# A nanobody against a bacterial VapC toxin

Target, a VapC family toxin from a type II toxin-antitoxin system: MEILLDTHVFLWYMAGDSRLSSSAKLYVDNRENIRYLSMASLWEIAIKYSYGRLTLMEPYETLIPRLLQANGINVLNMSVDHMSEVANLPFPSSTHRDPFDRLIIAQSRIEDIPVLSIDAKFDVYGIQRLW

Starting nanobody: QVQLVESGGGLVQAGGSLRLSCAASGSDFSYNAMGWYRQAPGKQRELVAAIDFIGSTKYADSVKGRFTISRDNAKNTVYLQMNSLKPGDTAVYYCNLLRRSGYGDYNYWGQGTQVTVSS

Computed backbone of the complex, before any changes:
């Protein structure tokens, strides 16, 4: 099956972080799945790295491509259709306006790809969420 | 206010082991590279081990093979397992962010935890 990782799933998988559930880890480990990481997630990670809120011992431009290749994770590029979908997404709560999550949701809707995420707020957007 | 609290130090015989802990409060450091440092009397503080967000590690030559740095990001905690301790490992041990040039560097040091290795 095709799956779209949210940013935290990718980071937790790379870190071996226990916050990644056993079932979520199995989805990512299964090489018969086509695993995508959004360009929005790569942008979010780059921003955190540039601010020092995420630090790596290797440069971003060396480590991130190598991790994607080593784990067989494909990058899901953004299209105008994805941007149009973001523009039309509702705001079900005024307390959460994360632009990166909204892009991932939009891509999931347009591409009809389930999202692997712990965040139940994704459920209100008519997408399939795995965990 | 960010606080980094070191613990687990003590007196131990040469060849013995200790496990140090560093608990962070006031800020989430789970995506930051962290380091264990030590300072013996009359010497400059030195980095002994570092770990980044994804678990890549770096060690000073004097501790390679004897010390293991690890982290539990869910607990916002960093550990240093020290085995085969030598009298030369006697120092106050501190944890902090691994220093990076530019914005966002912290200049915070806690009180540290004393490690004393008797011969």

The target site includes helical residues His8, Leu11, Trp12, Met14, Ala15, Tyr49 to Tyr51 and Leu63, and loop residues Asp17 to Arg19 and Gly52 to Met57. Numbering is sequential along each chain, with no antibody scheme.

Structures here are computed rather than measured, and every verdict on binding is a prediction from the modeled interface. Each mutant is made from and compared with the working design, the best so far.

## Across the three binding loops

Problem 1. What does L98M, in the nanobody's CDR3, do?

Solution. The mutant underperforms in silico, so Leu98 stays. Leucine has no consistent target contact, whereas Met98 makes a backbone hydrogen bond to target Thr55. That added contact does not explain the decline.

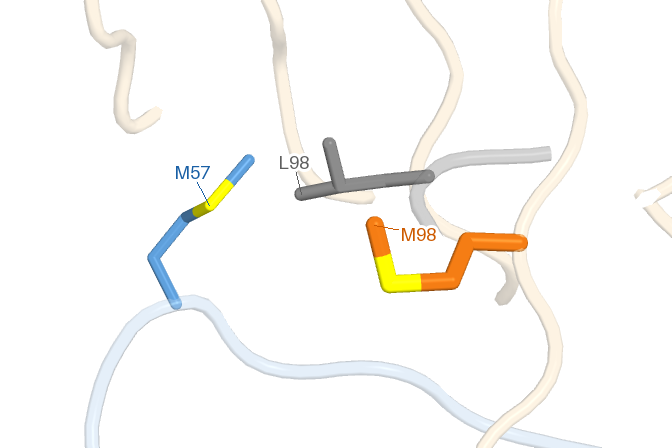
L98M near target Met57, with the old side chain gray, the new one orange and the target blue. These views use one predicted model apiece and draw its polar contacts as dashes; the text goes by what most predictions agree on, which may be fewer bonds.

Problem 2. How does F53M in CDR2 fare?

Solution. It scores below the working design. Phe53 rests against target Leu11 and Ala15, but with methionine the complex cannot be modeled reliably. Both side chains are hydrophobic, so this helical patch may need the broad, rigid surface of a ring.

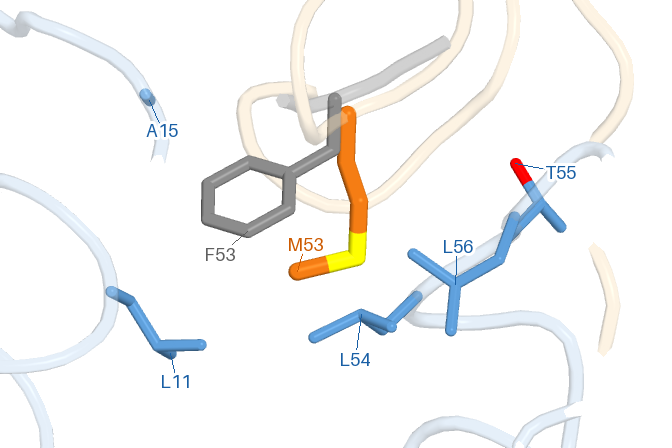
F53M laid onto the earlier design's pose, with target Leu11, Ala15 and Leu54 to Leu56.

Problem 3. What follows from Y31D in CDR1?

Solution. The calculation strongly disfavors it. Tyr31 hydrogen-bonds to target His8, lies against Leu11 and Leu54, and pairs its backbone with that of Thr55. The mutant has no dependable placement, plausibly because aspartate removes the ring and brings charge near the leucines.

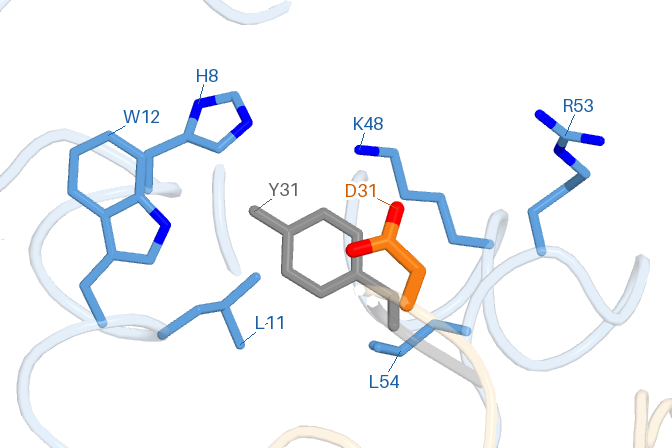
Y31D with target His8, Leu11, Trp12 and Leu54.

Problem 4. What is the effect of I54Q in CDR2?

Solution. This replacement comes out far behind in the prediction. The nanobody's Ile54 touches target Met14 and Leu63, while the glutamine mutant finds no convincing fit. A polar amide probably gives up water there without gaining hydrogen-bond partners.

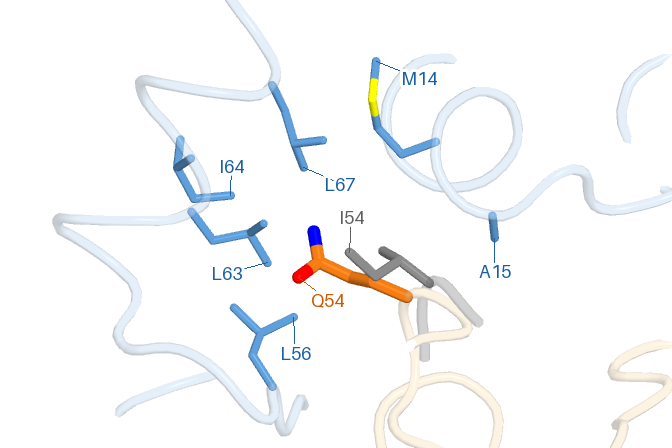
I54Q laid onto the earlier design's pose, with target Met14, Ala15, Leu56 and Leu63.

Problem 5. How does the neutral replacement Y31N in CDR1 compare?

Solution. It scores far below the working design. Tyrosine's contacts with target His8, Leu11, Leu54 and Thr55 give way to an uncertain complex. Since asparagine and aspartate both fare badly, losing the large ring is a likelier cause than charge alone.

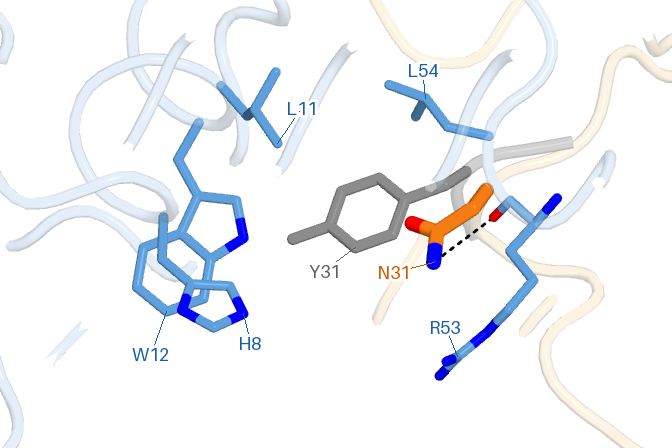
Y31N with target His8, Leu11, Trp12 and Leu54.

Problem 6. D52E lengthens a CDR2 acid by one carbon. What happens?

Solution. The change is computed to be highly unfavorable. Asp52 fits against target Leu56 and Met57 and hydrogen-bonds to the Met57 backbone; glutamate yields no trustworthy arrangement. With charge unchanged, the likely problem is reach, since hydrogen bonds demand precise distances.

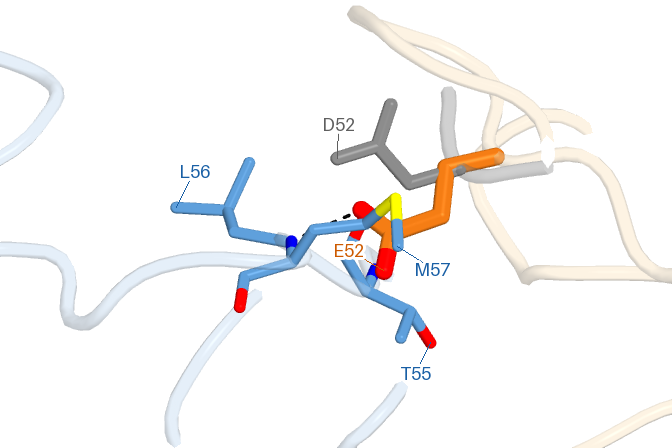
D52E beside target Thr55, Leu56 and Met57.

Problem 7. Where does S56W in CDR2 leave the design?

Solution. Far behind in the prediction. The nanobody's Ser56 only grazes target Met57, and with tryptophan the docking becomes uncertain. A light contact need not mean spare room, and the bulky indole may crowd the target loop.

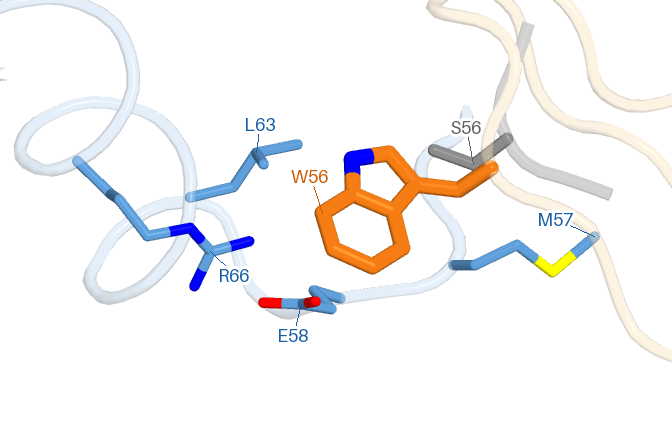
S56W with target Met57, Glu58, Leu63 and Arg66.

Problem 8. What does F53V do in CDR2?

Solution. It underperforms badly in silico. Phenylalanine covers target Leu11 and Ala15, whereas valine gives no reliable complex. Short, branched valine probably cannot span the patch, which would fit the smaller setback with the longer methionine.

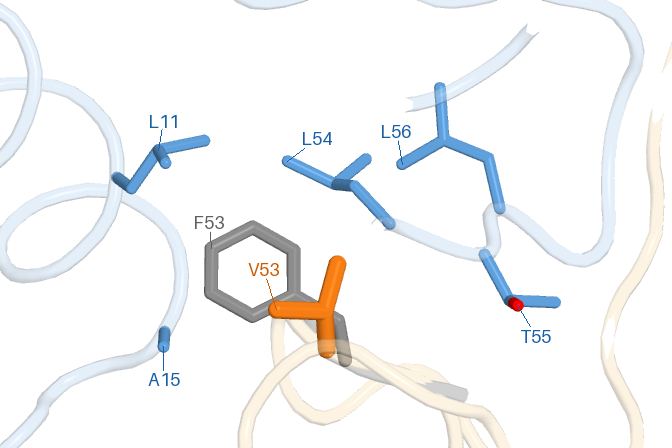
F53V with target Leu11, Ala15 and Leu54 to Leu56.

Problem 9. How does A33N in CDR1 turn out?

Solution. The calculation disfavors it heavily, and the starting sequence remains the working design. Ala33 sits against target Thr55, but the mutant cannot be placed with confidence. Asparagine's shape or polarity may be a poor match so close to the loop.

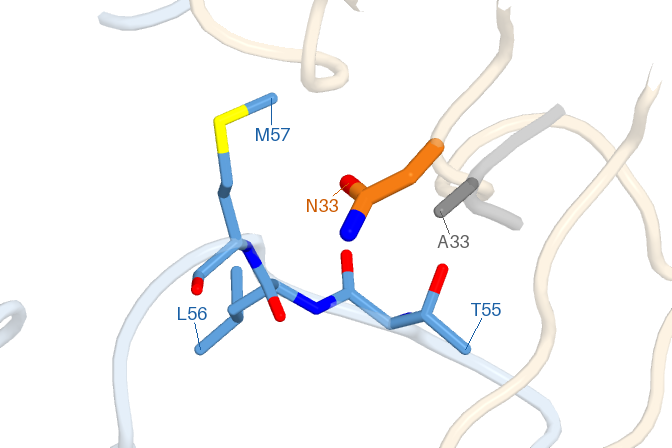
A33N beside target Thr55, Leu56 and Met57.

## CDR3 and the target's helices

Problem 10. What comes of S101D in CDR3?

Solution. The mutant outperforms the working design in silico, and Asp101 is carried forward. Serine has no lasting contact, while aspartate lies against target Tyr51. This may help settle CDR3 on the target, though no salt bridge appears to explain a role for the charge.

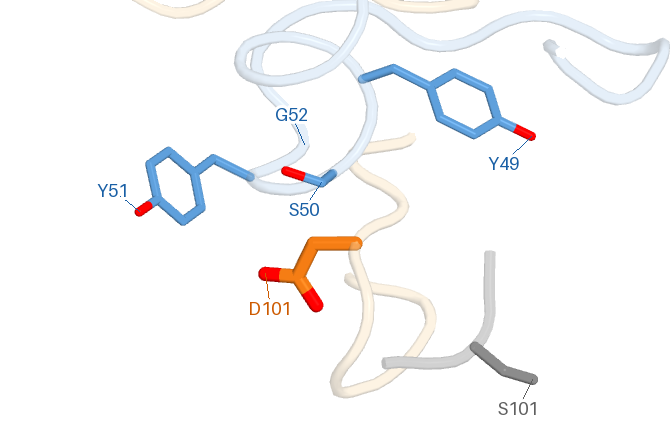
S101D, with the old binder laid onto the new pose, beside target Tyr49, Ser50, Tyr51 and Gly52.

Problem 11. What is the result of I54F in CDR2?

Solution. It is computed to be favorable, and Phe54 joins the working design. In the preceding model, Ile54 touches target Ala15, Leu56 and Leu63. Phenylalanine keeps these and adds Leu11 and Met14, apparently filling a hydrophobic hollow more completely. Elsewhere, the nanobody's Arg99 gains contact with target Arg53.

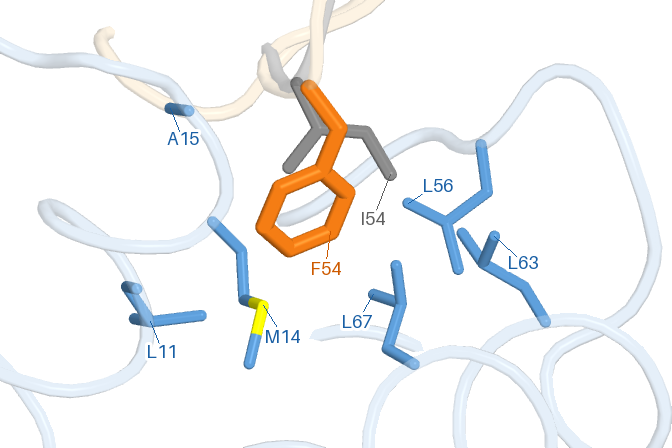
I54F among target Leu11, Met14, Ala15, Leu56 and Leu63.

Problem 12. Y31F removes a hydroxyl in CDR1. How does it fare?

Solution. It comes out behind in the prediction, so Tyr31 stays. Here tyrosine touches target Leu11, Lys48 and Leu54 and shares a backbone hydrogen bond with Thr55. Phenylalanine keeps the leucines and meets His8, but loses Lys48 and that bond. The nanobody's Arg99 also leaves target Arg53, ending both their packing and a close approach of like charges. The hydroxyl may help position CDR1, while the retained ring probably makes this loss milder than with Y31D or Y31N.

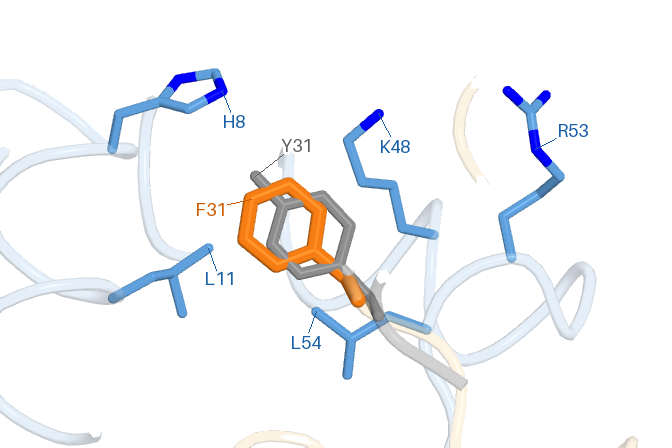
Y31F with target His8, Leu11, Lys48, Arg53 and Leu54.

Problem 13. F54Y adds a hydroxyl in CDR2. How does it fare?

Solution. The mutant scores far below the working design. Phe54 nestles among target Leu11, Met14, Ala15, Leu56 and Leu63, whereas tyrosine leaves the binding geometry unresolved. The hollow seems to lack either room or a polar partner for the hydroxyl.

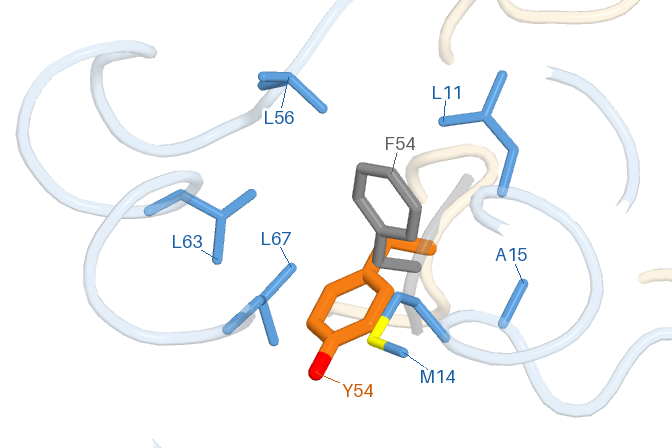
F54Y among target Leu11, Met14, Ala15, Leu56 and Leu63.

Problem 14. What does G102H in CDR3 do?

Solution. It comes out about level in the prediction, and Gly102 is retained. Glycine and histidine both merely brush target Ser50, suggesting that the added ring finds little to grip or collide with.

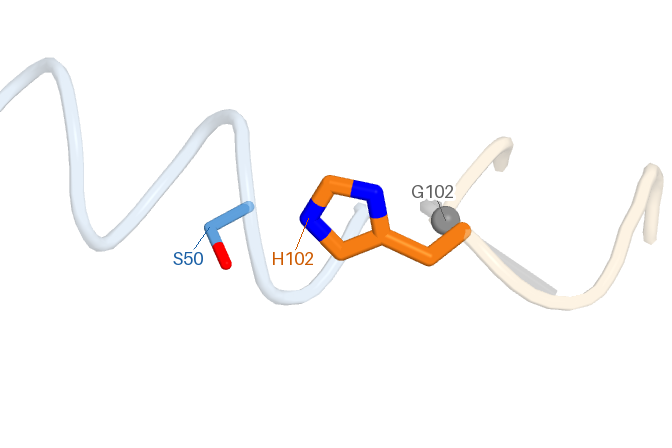
G102H near target Ser50.

## The Met57 loop and neighboring helices

Problem 15. What is the effect of I51E in CDR2?

Solution. It is strongly disfavored by the calculation. Either residue only skims target Met57, although the nanobody's Arg99 again parts from target Arg53. These contacts hardly explain so large a drop. Glutamate may instead disturb the nanobody's own hydrophobic packing beneath CDR2.

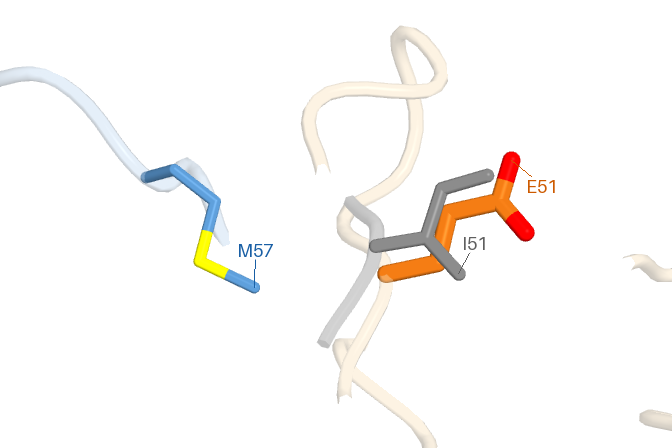
I51E near target Met57.

Problem 16. How does F54T in CDR2 turn out?

Solution. The mutant underperforms by a wide margin in silico. Phenylalanine bridges from target Leu11, Met14 and Ala15 to Leu56 and Leu63, while threonine gives no credible docking. Small and polar, it would probably leave much of that hollow empty.

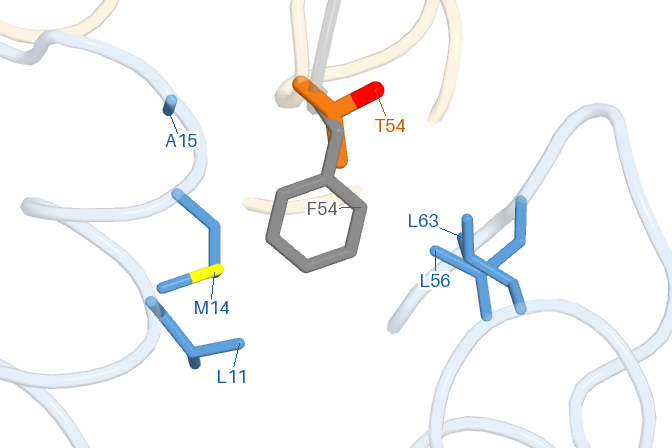
F54T among target Leu11, Met14, Ala15, Leu56 and Leu63.

Problem 17. What follows from A33M in CDR1?

Solution. The mutant comes out ahead in the prediction and becomes the working design. Alanine touches only target Thr55; Met33 keeps that contact, reaches Met57 and forms a backbone-to-backbone hydrogen bond with Thr55. The nanobody's Lys58 now meets target Met57, and its Arg100 makes a backbone hydrogen bond to target Thr55, though its Arg99 stops packing against target Arg53. A flexible, nonpolar chain seems to seat the loop better, so asparagine's trouble was probably not size alone.

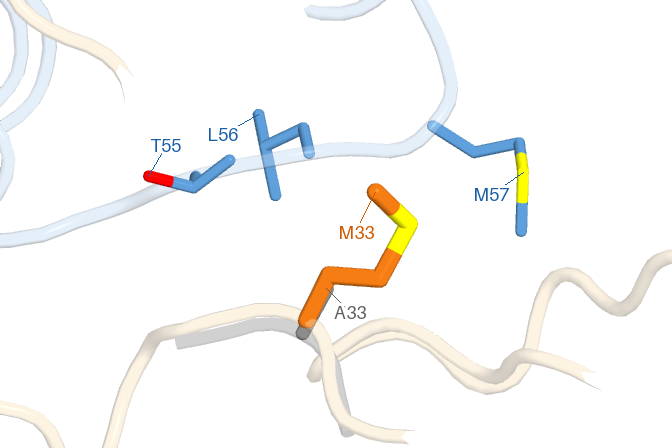
A33M beside target Thr55, Leu56 and Met57.

Problem 18. With Met33 present, what does the CDR2 reversal F54I do?

Solution. It is computed to be unfavorable, and Phe54 stays. Isoleucine retains target Met14 and Leu63 but gives up Leu11, Ala15 and Leu56. The backbone bond between the nanobody's Met33 and target Thr55 also disappears, suggesting that filling the hollow helps align the neighboring loop.

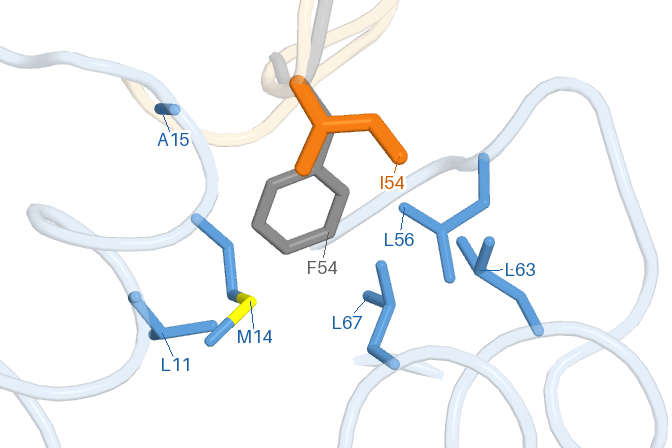
F54I among target Leu11, Met14, Ala15, Leu56 and Leu63.

## The whole interface

The best design carries A33M, I54F and S101D. It scores far above the start in the prediction, and its interface is modeled with confidence.

Final nanobody: QVQLVESGGGLVQAGGSLRLSCAASGSDFSYNMMGWYRQAPGKQRELVAAIDFFGSTKYADSVKGRFTISRDNAKNTVYLQMNSLKPGDTAVYYCNLLRRDGYGDYNYWGQGTQVTVSS

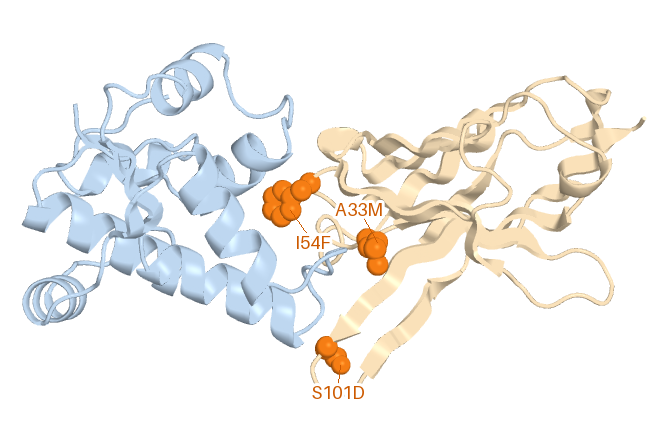
The final complex, with the target pale blue, the binder pale orange and side chains that differ from the start as orange spheres.

The predictions favor aromatic rings against this target's hydrophobic surface. The nanobody's Tyr31 covers target Leu11 and Leu54, its Phe53 covers Leu11 and Ala15, and its Phe54 occupies the hollow extending to Met14, Leu56 and Leu63. The rings are not interchangeable: tyrosine is preferred at position 31 and phenylalanine at 54.

Along target Thr55 to Met57, the models favor close packing and hydrogen bonds involving the backbone, with flexible, nonpolar Met33 and short Asp52 on the nanobody. In CDR3 they favor Asp101 beside target Tyr51. The final model also shows nanobody Asp28 in a salt bridge with target Arg53, and nanobody Asn32 hydrogen-bonded to target Gly52 and Thr55, though no mutant tests either.

On the nanobody, the predictions argue against removing the rings at 31, 53 or 54, placing polar groups at 54 or asparagine at 33, and lengthening Asp52. They also disfavor glutamate at 51, tryptophan at 56 and methionine at 98, so even positions with little initial target contact need care.